The target is a bacterial plasmid stabilization protein.

Target sequence: MKIVFKDTFVSRLENQIDFIAQNNPINARKFKNELFNLIKEIPFYPRKHRKSIWYDNEDIRDLIFKGYTIVYRINKTTIEIFGFVKYQQSPD

Starting binder sequence: MSKKLQKQLEALADELDEPLDEVVMGNDAALPDLAKAMRKVAAFLEKHAPDSEIAQDFVAGSKKYIAAGNRSGQLTNIMTLMANVGSVD

Co-folded model of the target and the binder:
């Protein structure tokens, strides 16, 4: 099972990393590396993280990391990483 | 792919780390270095792993996104390869 990143996730992650890096480039790299390591573990335990609160679908999961939610879909052969939202952010 | 070739692939993919970090942190001056490293990985994969789906996707994405000047597509392509690099066969 392979990981696929969607452009919308990558763009949002990049914006957040850029924001962190303005004050502390070391923390920005740490944020990226820690998150990437958690994502790489998903194929080993795809259903470890909770069902998404935004979707009525057992195959869509929420990974919580440092006040952010990473939303991914479990497909037959892929893990699709598509969402990056602030954990407490209102969707409206 | 042989163990020797897998180590060579991982070394080439590691060359992506520094220019990727610079671009992700907003330093677009690193984009030419990033594209250069992407082309090296793509050439290696075309030669040594032509039947790997992971390799095929990276090669196709590299050609497409570099030619289009698509910064976001390049980053997505690289992150996807790096997350799956141990599964290229």
């Amino acid at each position: 099972m392979k990981i696929v990143f969607k452009d919308t996730f990558v763009s949002r992650l990049e914006n957040q990393i850029d924001f962190i890096a303005q004050n502390n480039p070391i923390n920005a790299r740490k944020f990226k590396n820690e998150l990437f390591n958690l994502i790489k573990e998903i194929p080993f335990y795809p259903r470890k993280h909770r069902k998404s609160i935004w979707y009525d679908n057992e195959d869509i999961r929420d990974l919580i990391f440092k006040g952010y939610t990473i939303v991914y879909r479990i497909n037959k052969t892929t893990i699709e990483i598509f969402g990056f939202v602030k954990y407490q952010q209102s969707p409206d | 792919m042989s163990k020797k070739l897998q180590k060579q692939l991982e070394a080439l993919a590691d060359e992506l780390d520094e220019p990727l970090d610079e671009v992700v942190m907003g330093n677009d001056a690193a984009l030419p270095d990033l594209a250069k490293a992407m082309r090296k990985v793509a050439a290696f994969l075309e030669k040594h792993a032509p039947d790997s789906e992971i390799a095929q996707d990276f090669v196709a994405g590299s050609k497409k996104y570099i030619a289009a000047g698509n910064r976001s597509g390049q980053l997505t392509n690289i992150m996807t390869l790096m997350a799956n690099v141990g599964s290229v066969d």

All structures and effects below come from computational prediction, and none has been measured experimentally.

## Round 1: M82->H

The first mutation is M82->H in helix 4 of the binder, where the methionine rests against target F36. Predicted affinity decreases, and the starting sequence remains the working design.

H82 still touches F36, and binder M79 picks up target L13, but binder T76 loses its contact with target F5 and its hydrogen bond to target D7. A polar, rigid ring is probably a poorer partner for F36 than methionine.

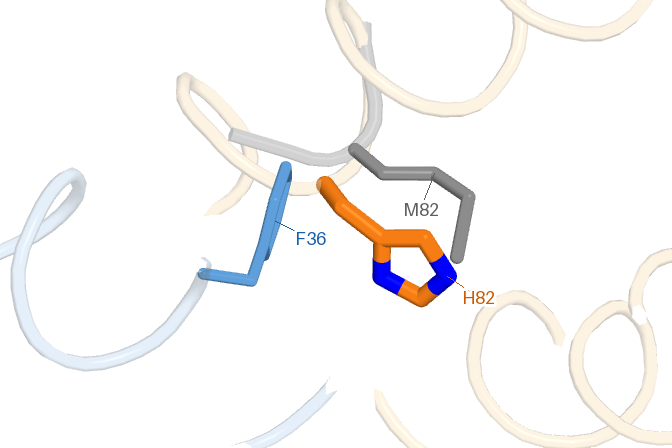
M82->H beside target F36, with the old side chain in gray, the new one in orange and target residues in blue. Each close-up shows one of several predicted models, with close polar atoms joined by dashes; the text goes by what most predictions agree on, which may be fewer bonds.

## Round 2: M25->L

Binder M25, in helix 1, lies across target A21, P25, A28 and R29. M25->L is predicted to destabilize the complex and is dropped.

Leucine keeps only the contact with R29. Although also hydrophobic, it is shorter and branched, and seems unable to stretch over the small alanine and proline side chains as methionine does.

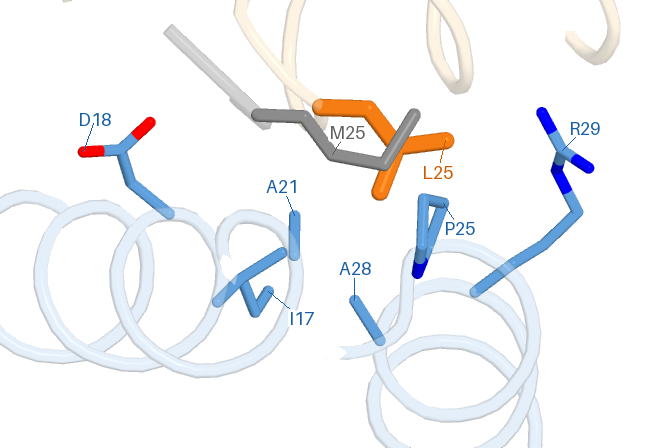
M25->L with target I17, D18, A21, P25, A28 and R29.

## Round 3: M79->F

M79->F puts a ring in binder helix 4, where methionine meets the hydrophobic target residues F5, V10 and F36. Predicted affinity is essentially unchanged, so M79 stays.

F79 keeps those partners and adds target L13, while binder T76 loses target F5 and binder N84 loses target K2. The gain and the losses may cancel.

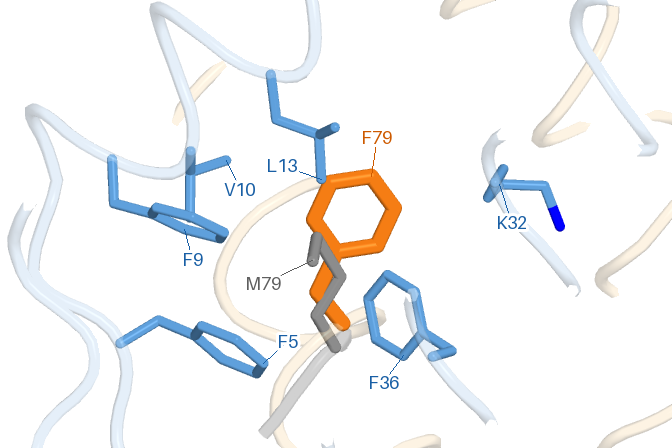
M79->F among target F5, V10, L13 and F36.

## Round 4: M82->Q

M82->Q replaces the binder methionine next to target F36 with an amide of similar length. The complex is predicted to be about as stable as before, and the mutation is not kept.

Q82 maintains the F36 contact. Elsewhere, binder L20 reaches target K32 and binder T76 slips off target F5. Polarity alone therefore seems not to explain the histidine result, since a flexible polar chain is tolerated.

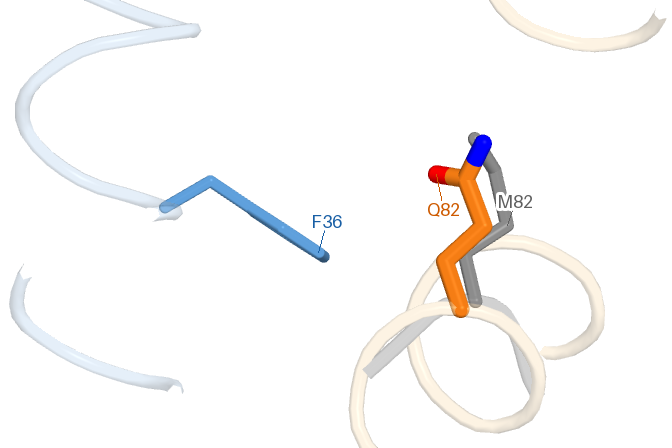
M82->Q next to target F36.

## Round 5: M82->L

With M82->L, a branched hydrocarbon takes the place of the methionine touching target F36. Predicted affinity increases, and L82 enters the working design.

Leucine contacts the same target residue, so the contacts alone do not explain the gain. It may fit the aromatic ring more closely, or give up less flexibility on binding.

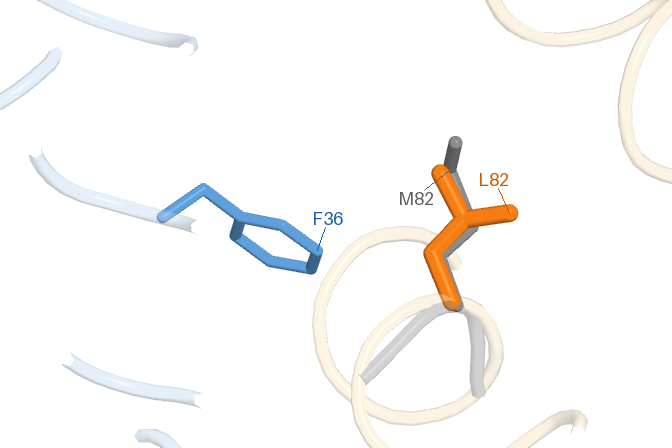
M82->L and target F36.

## Round 6: M79->Y

In the updated design, binder M79 touches target F5 and V10. M79->Y is predicted to destabilize the complex, so methionine is retained.

Y79 contacts target F5, V10, E14 and F36 and hydrogen bonds to E14, and binder D21 gains packing against target K32. However, E14 loses its salt bridge with binder R71 and its contact with binder L75, and the bridge from binder D57 to target K2 also breaks. The new hydrogen bond probably fails to repay these losses.

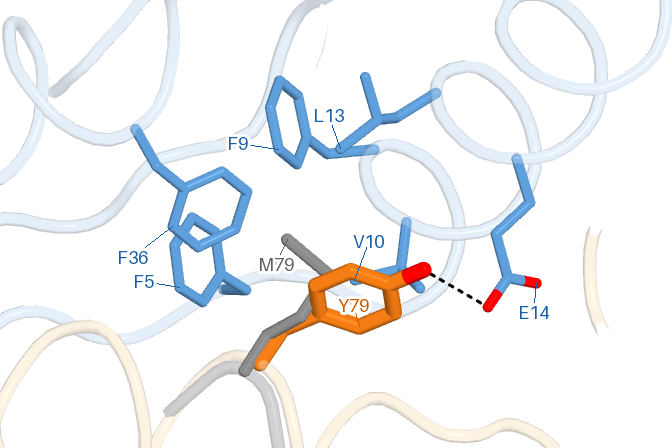
M79->Y with target F5, V10, E14 and F36.

## Round 7: E53->S

Binder E53, in helix 3, forms a salt bridge with target K2. E53->S leaves predicted affinity about level and is not adopted.

Serine makes no stable target contact. The bridge appears dispensable, perhaps because binder D57 also pairs with K2.

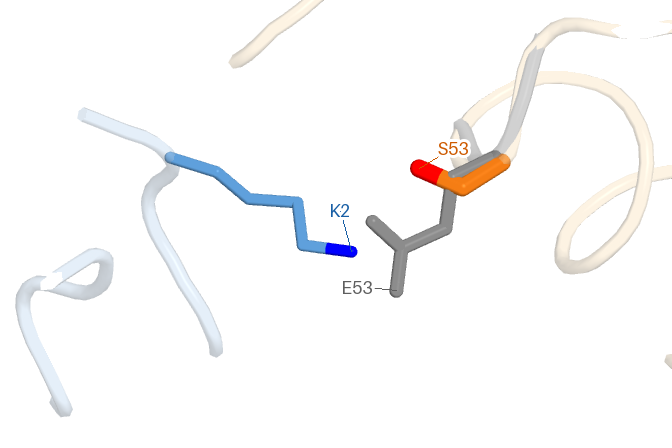
E53->S near target K2.

## Round 8: M79->F

M79->F returns, now alongside L82, replacing the binder methionine that contacts target F5 and V10. Again there is no appreciable change in predicted affinity, and M79 remains.

The ring keeps both contacts and adds target F36. Phenylalanine is tolerated in the same background where tyrosine is not, which points to the hydroxyl as tyrosine's likely problem.

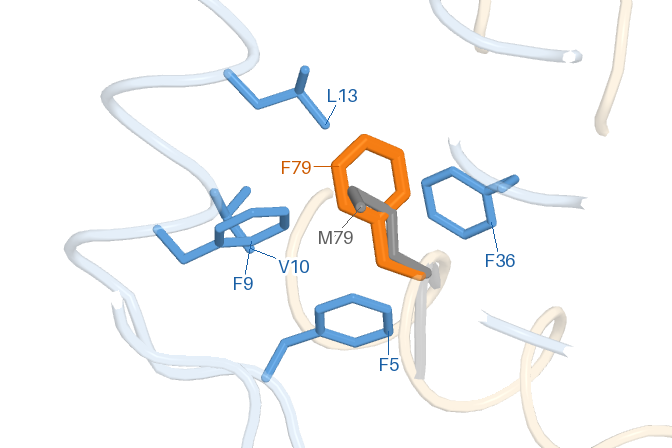
M79->F with target F5, F9, V10, L13 and F36.

## Round 9: S72->Q

S72->Q lengthens a residue in binder helix 4 that only grazes target D7. The mutation is predicted to stabilize the complex and is carried forward.

Q72 lies against target D7 and S11, although binder L75 loses touch with target E14. Glutamine plausibly spans a gap that serine cannot, and its amide suits this polar stretch of the target helix.

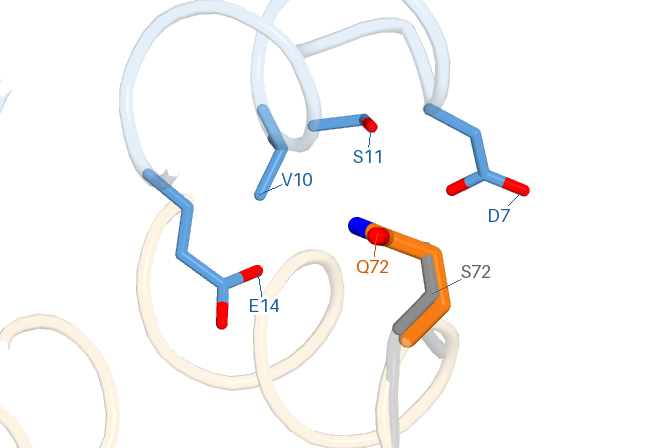
S72->Q facing target D7, V10, S11 and E14.

## Round 10: V24->L

In binder helix 1, V24 sits against target E14 and I17. With V24->L, predicted affinity increases, and the working design now carries L24, Q72 and L82.

Leucine holds both contacts and extends to target K32. Binder E18 also gains a salt bridge to target R29, binder M79 reaches target L13, and binder T80 hydrogen bonds to the backbone of target F5. The larger side chain may fill spare room and help both helices settle.

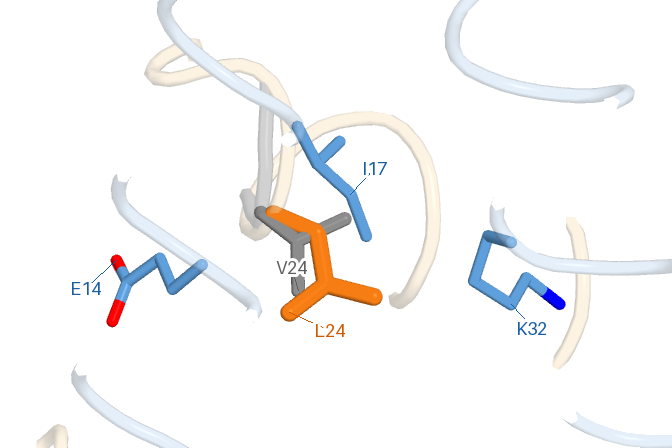
V24->L with target E14, I17 and K32.

## Round 11: L82->I

L82->I swaps the binder leucine on target F36 for its isomer. Predicted affinity decreases, so L82 stays.

I82 has no lasting target contact. New contacts form through binder M25, I54 and L75, but the binder-to-target pairs E18–R29, L24–E14 and Q72–D7 are lost. Isoleucine branches closer to the backbone, which likely leaves its bulk short of F36.

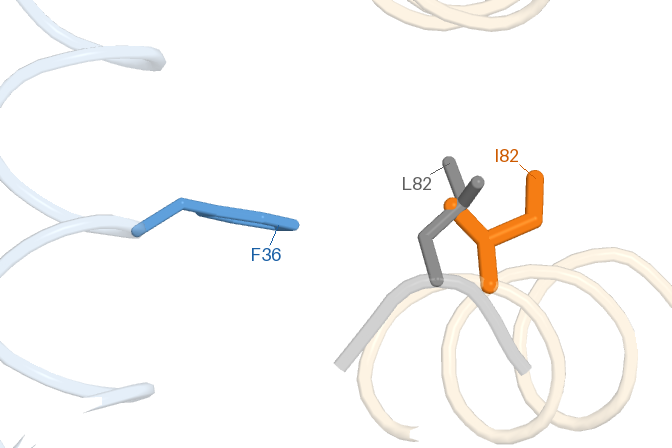
L82->I beside target F36.

## Round 12: E18->D

E18->D shortens an acid in binder helix 1 that pairs with target R29. The predicted stability of the complex holds steady, and E18 is kept.

Aspartate still forms the salt bridge, while binder E22 loses its own to R29. With several binder acids around this arginine, one bridge probably matters little.

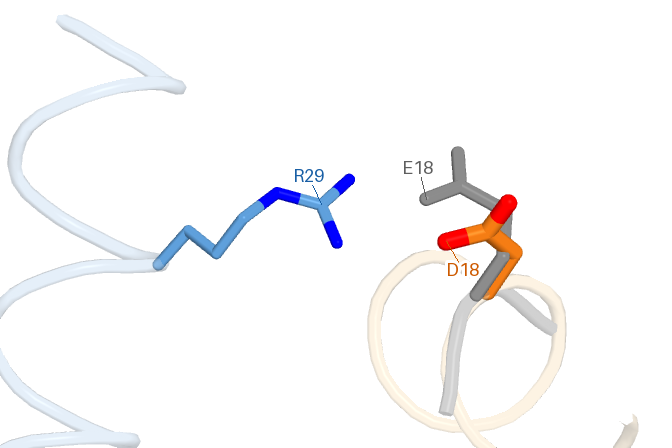
E18->D and target R29.

## Round 13: D17->E

Binder D17, also in helix 1, has no consistent target contact. D17->E makes little difference to predicted affinity and is left out.

The longer acid forms a salt bridge with target K32. That lysine already pairs with binder D21, which may be why another partner adds so little.

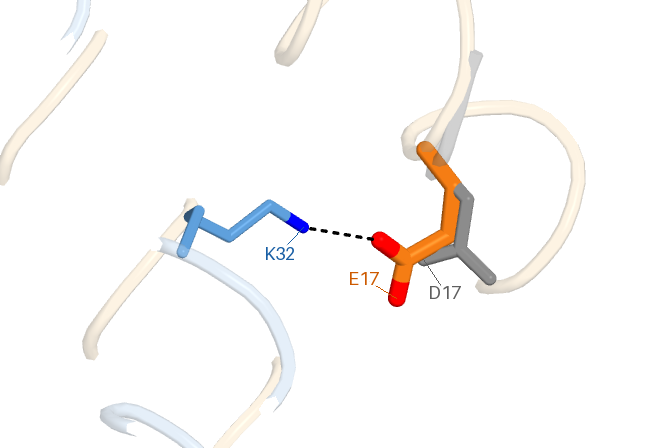
D17->E near target K32.

## Round 14: E18->Y

E18->Y exchanges the binder acid bridging to target R29 for an uncharged aromatic residue. Predicted affinity stays about the same, and the working design is unaltered.

Tyrosine leans against R29 in place of the salt bridge. Either this packing compensates, or the charge at binder position 18 contributes little.

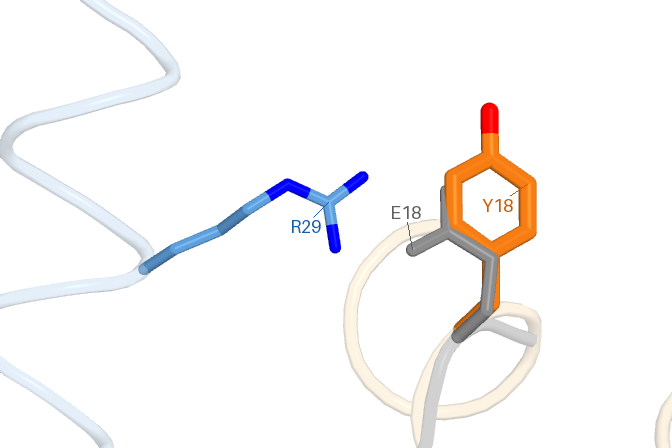
E18->Y beside target R29.

## Round 15: M79->S

Binder M79 now contacts target F5, V10, L13 and F36, and M79->S makes it small and polar. Predicted affinity decreases sharply, and the mutation is discarded.

Serine touches only F36, and the binder shifts on the target. Binder D21, L24 and M25 find new partners, but binder E18 and E22 lose their bridges to target R29, and L24 leaves target E14. Nonpolar bulk at position 79 appears to anchor the whole arrangement.

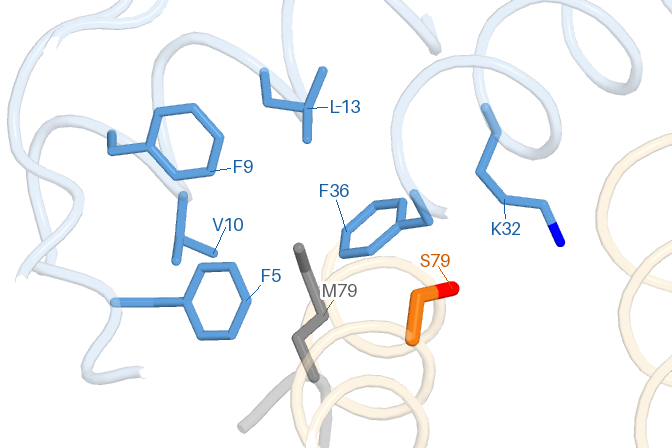
M79->S among target F5, V10, L13 and F36.

## Round 16: H48->N

H48->N alters a residue in binder helix 2 that makes no persistent contact with the target. No real change in affinity is predicted, and H48 stays.

Asparagine does not engage the target either, consistent with a position outside the interface.

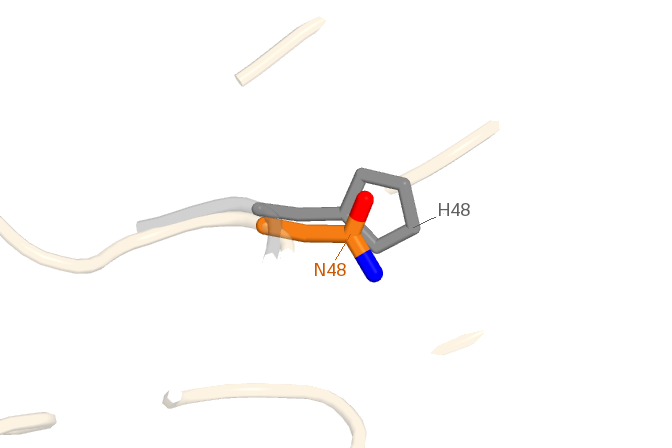
H48->N, with no target residue near enough to be drawn.

## Round 17: N84->Y

Binder N84, in helix 4, nestles against target K2 and I3 and hydrogen bonds to the I3 backbone. N84->Y is predicted to destabilize the complex severely and is rejected.

Y84 keeps none of these contacts. Binder I54 gains target K2, but binder D57 loses its bridge to K2 and binder A83 parts from target F5. The compact amide likely fits the edge of the target strand in a way that a bulky ring cannot.

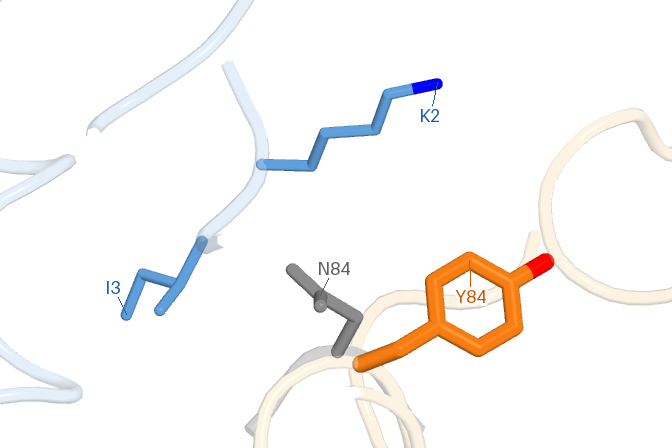
N84->Y with target K2 and I3.

## Final design

The best design combines V24->L, S72->Q and M82->L. Its predicted affinity is far higher than that of the starting binder, and its interface is modelled with confidence.

Final binder sequence: MSKKLQKQLEALADELDEPLDEVLMGNDAALPDLAKAMRKVAAFLEKHAPDSEIAQDFVAGSKKYIAAGNRQGQLTNIMTLLANVGSVD

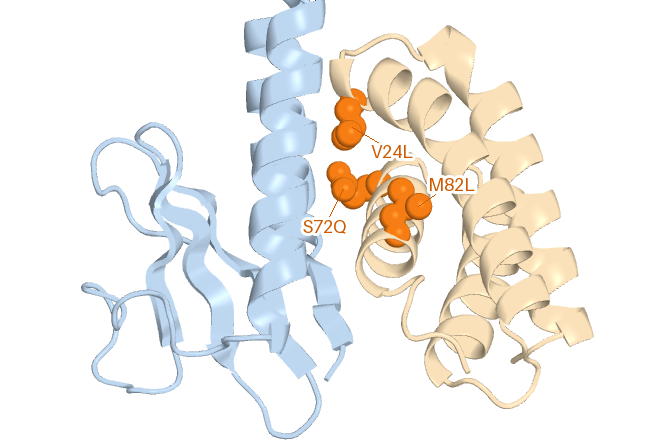
The final complex, with the target in pale blue, the binder in pale orange and the side chains changed from the start as orange spheres.

## What the target wants from a binder

The predictions favor nonpolar cover from binder helix 4 over target F5, V10, L13 and F36. Binder position 79 needs a large hydrophobic residue, either methionine or phenylalanine, and leucine is the best of those tried at 82. Flanking this patch, they favor asparagine at 84, hydrogen bonded to the backbone of target I3, and glutamine at 72, reaching target D7.

On binder helix 1, they favor leucine at 24 against target E14, I17 and K32, and methionine at 25 across target A21, P25, A28 and R29. Binder acids complement target K2, R29 and K32, but adding or removing a single salt bridge at binder positions 17, 18 or 53 has little predicted effect.

The changes most worth avoiding in the binder are serine at 79 and tyrosine at 84. Tyrosine at 79, histidine or isoleucine at 82, and leucine at 25 also decrease predicted affinity, suggesting that reach and shape matter here as well as hydrophobicity.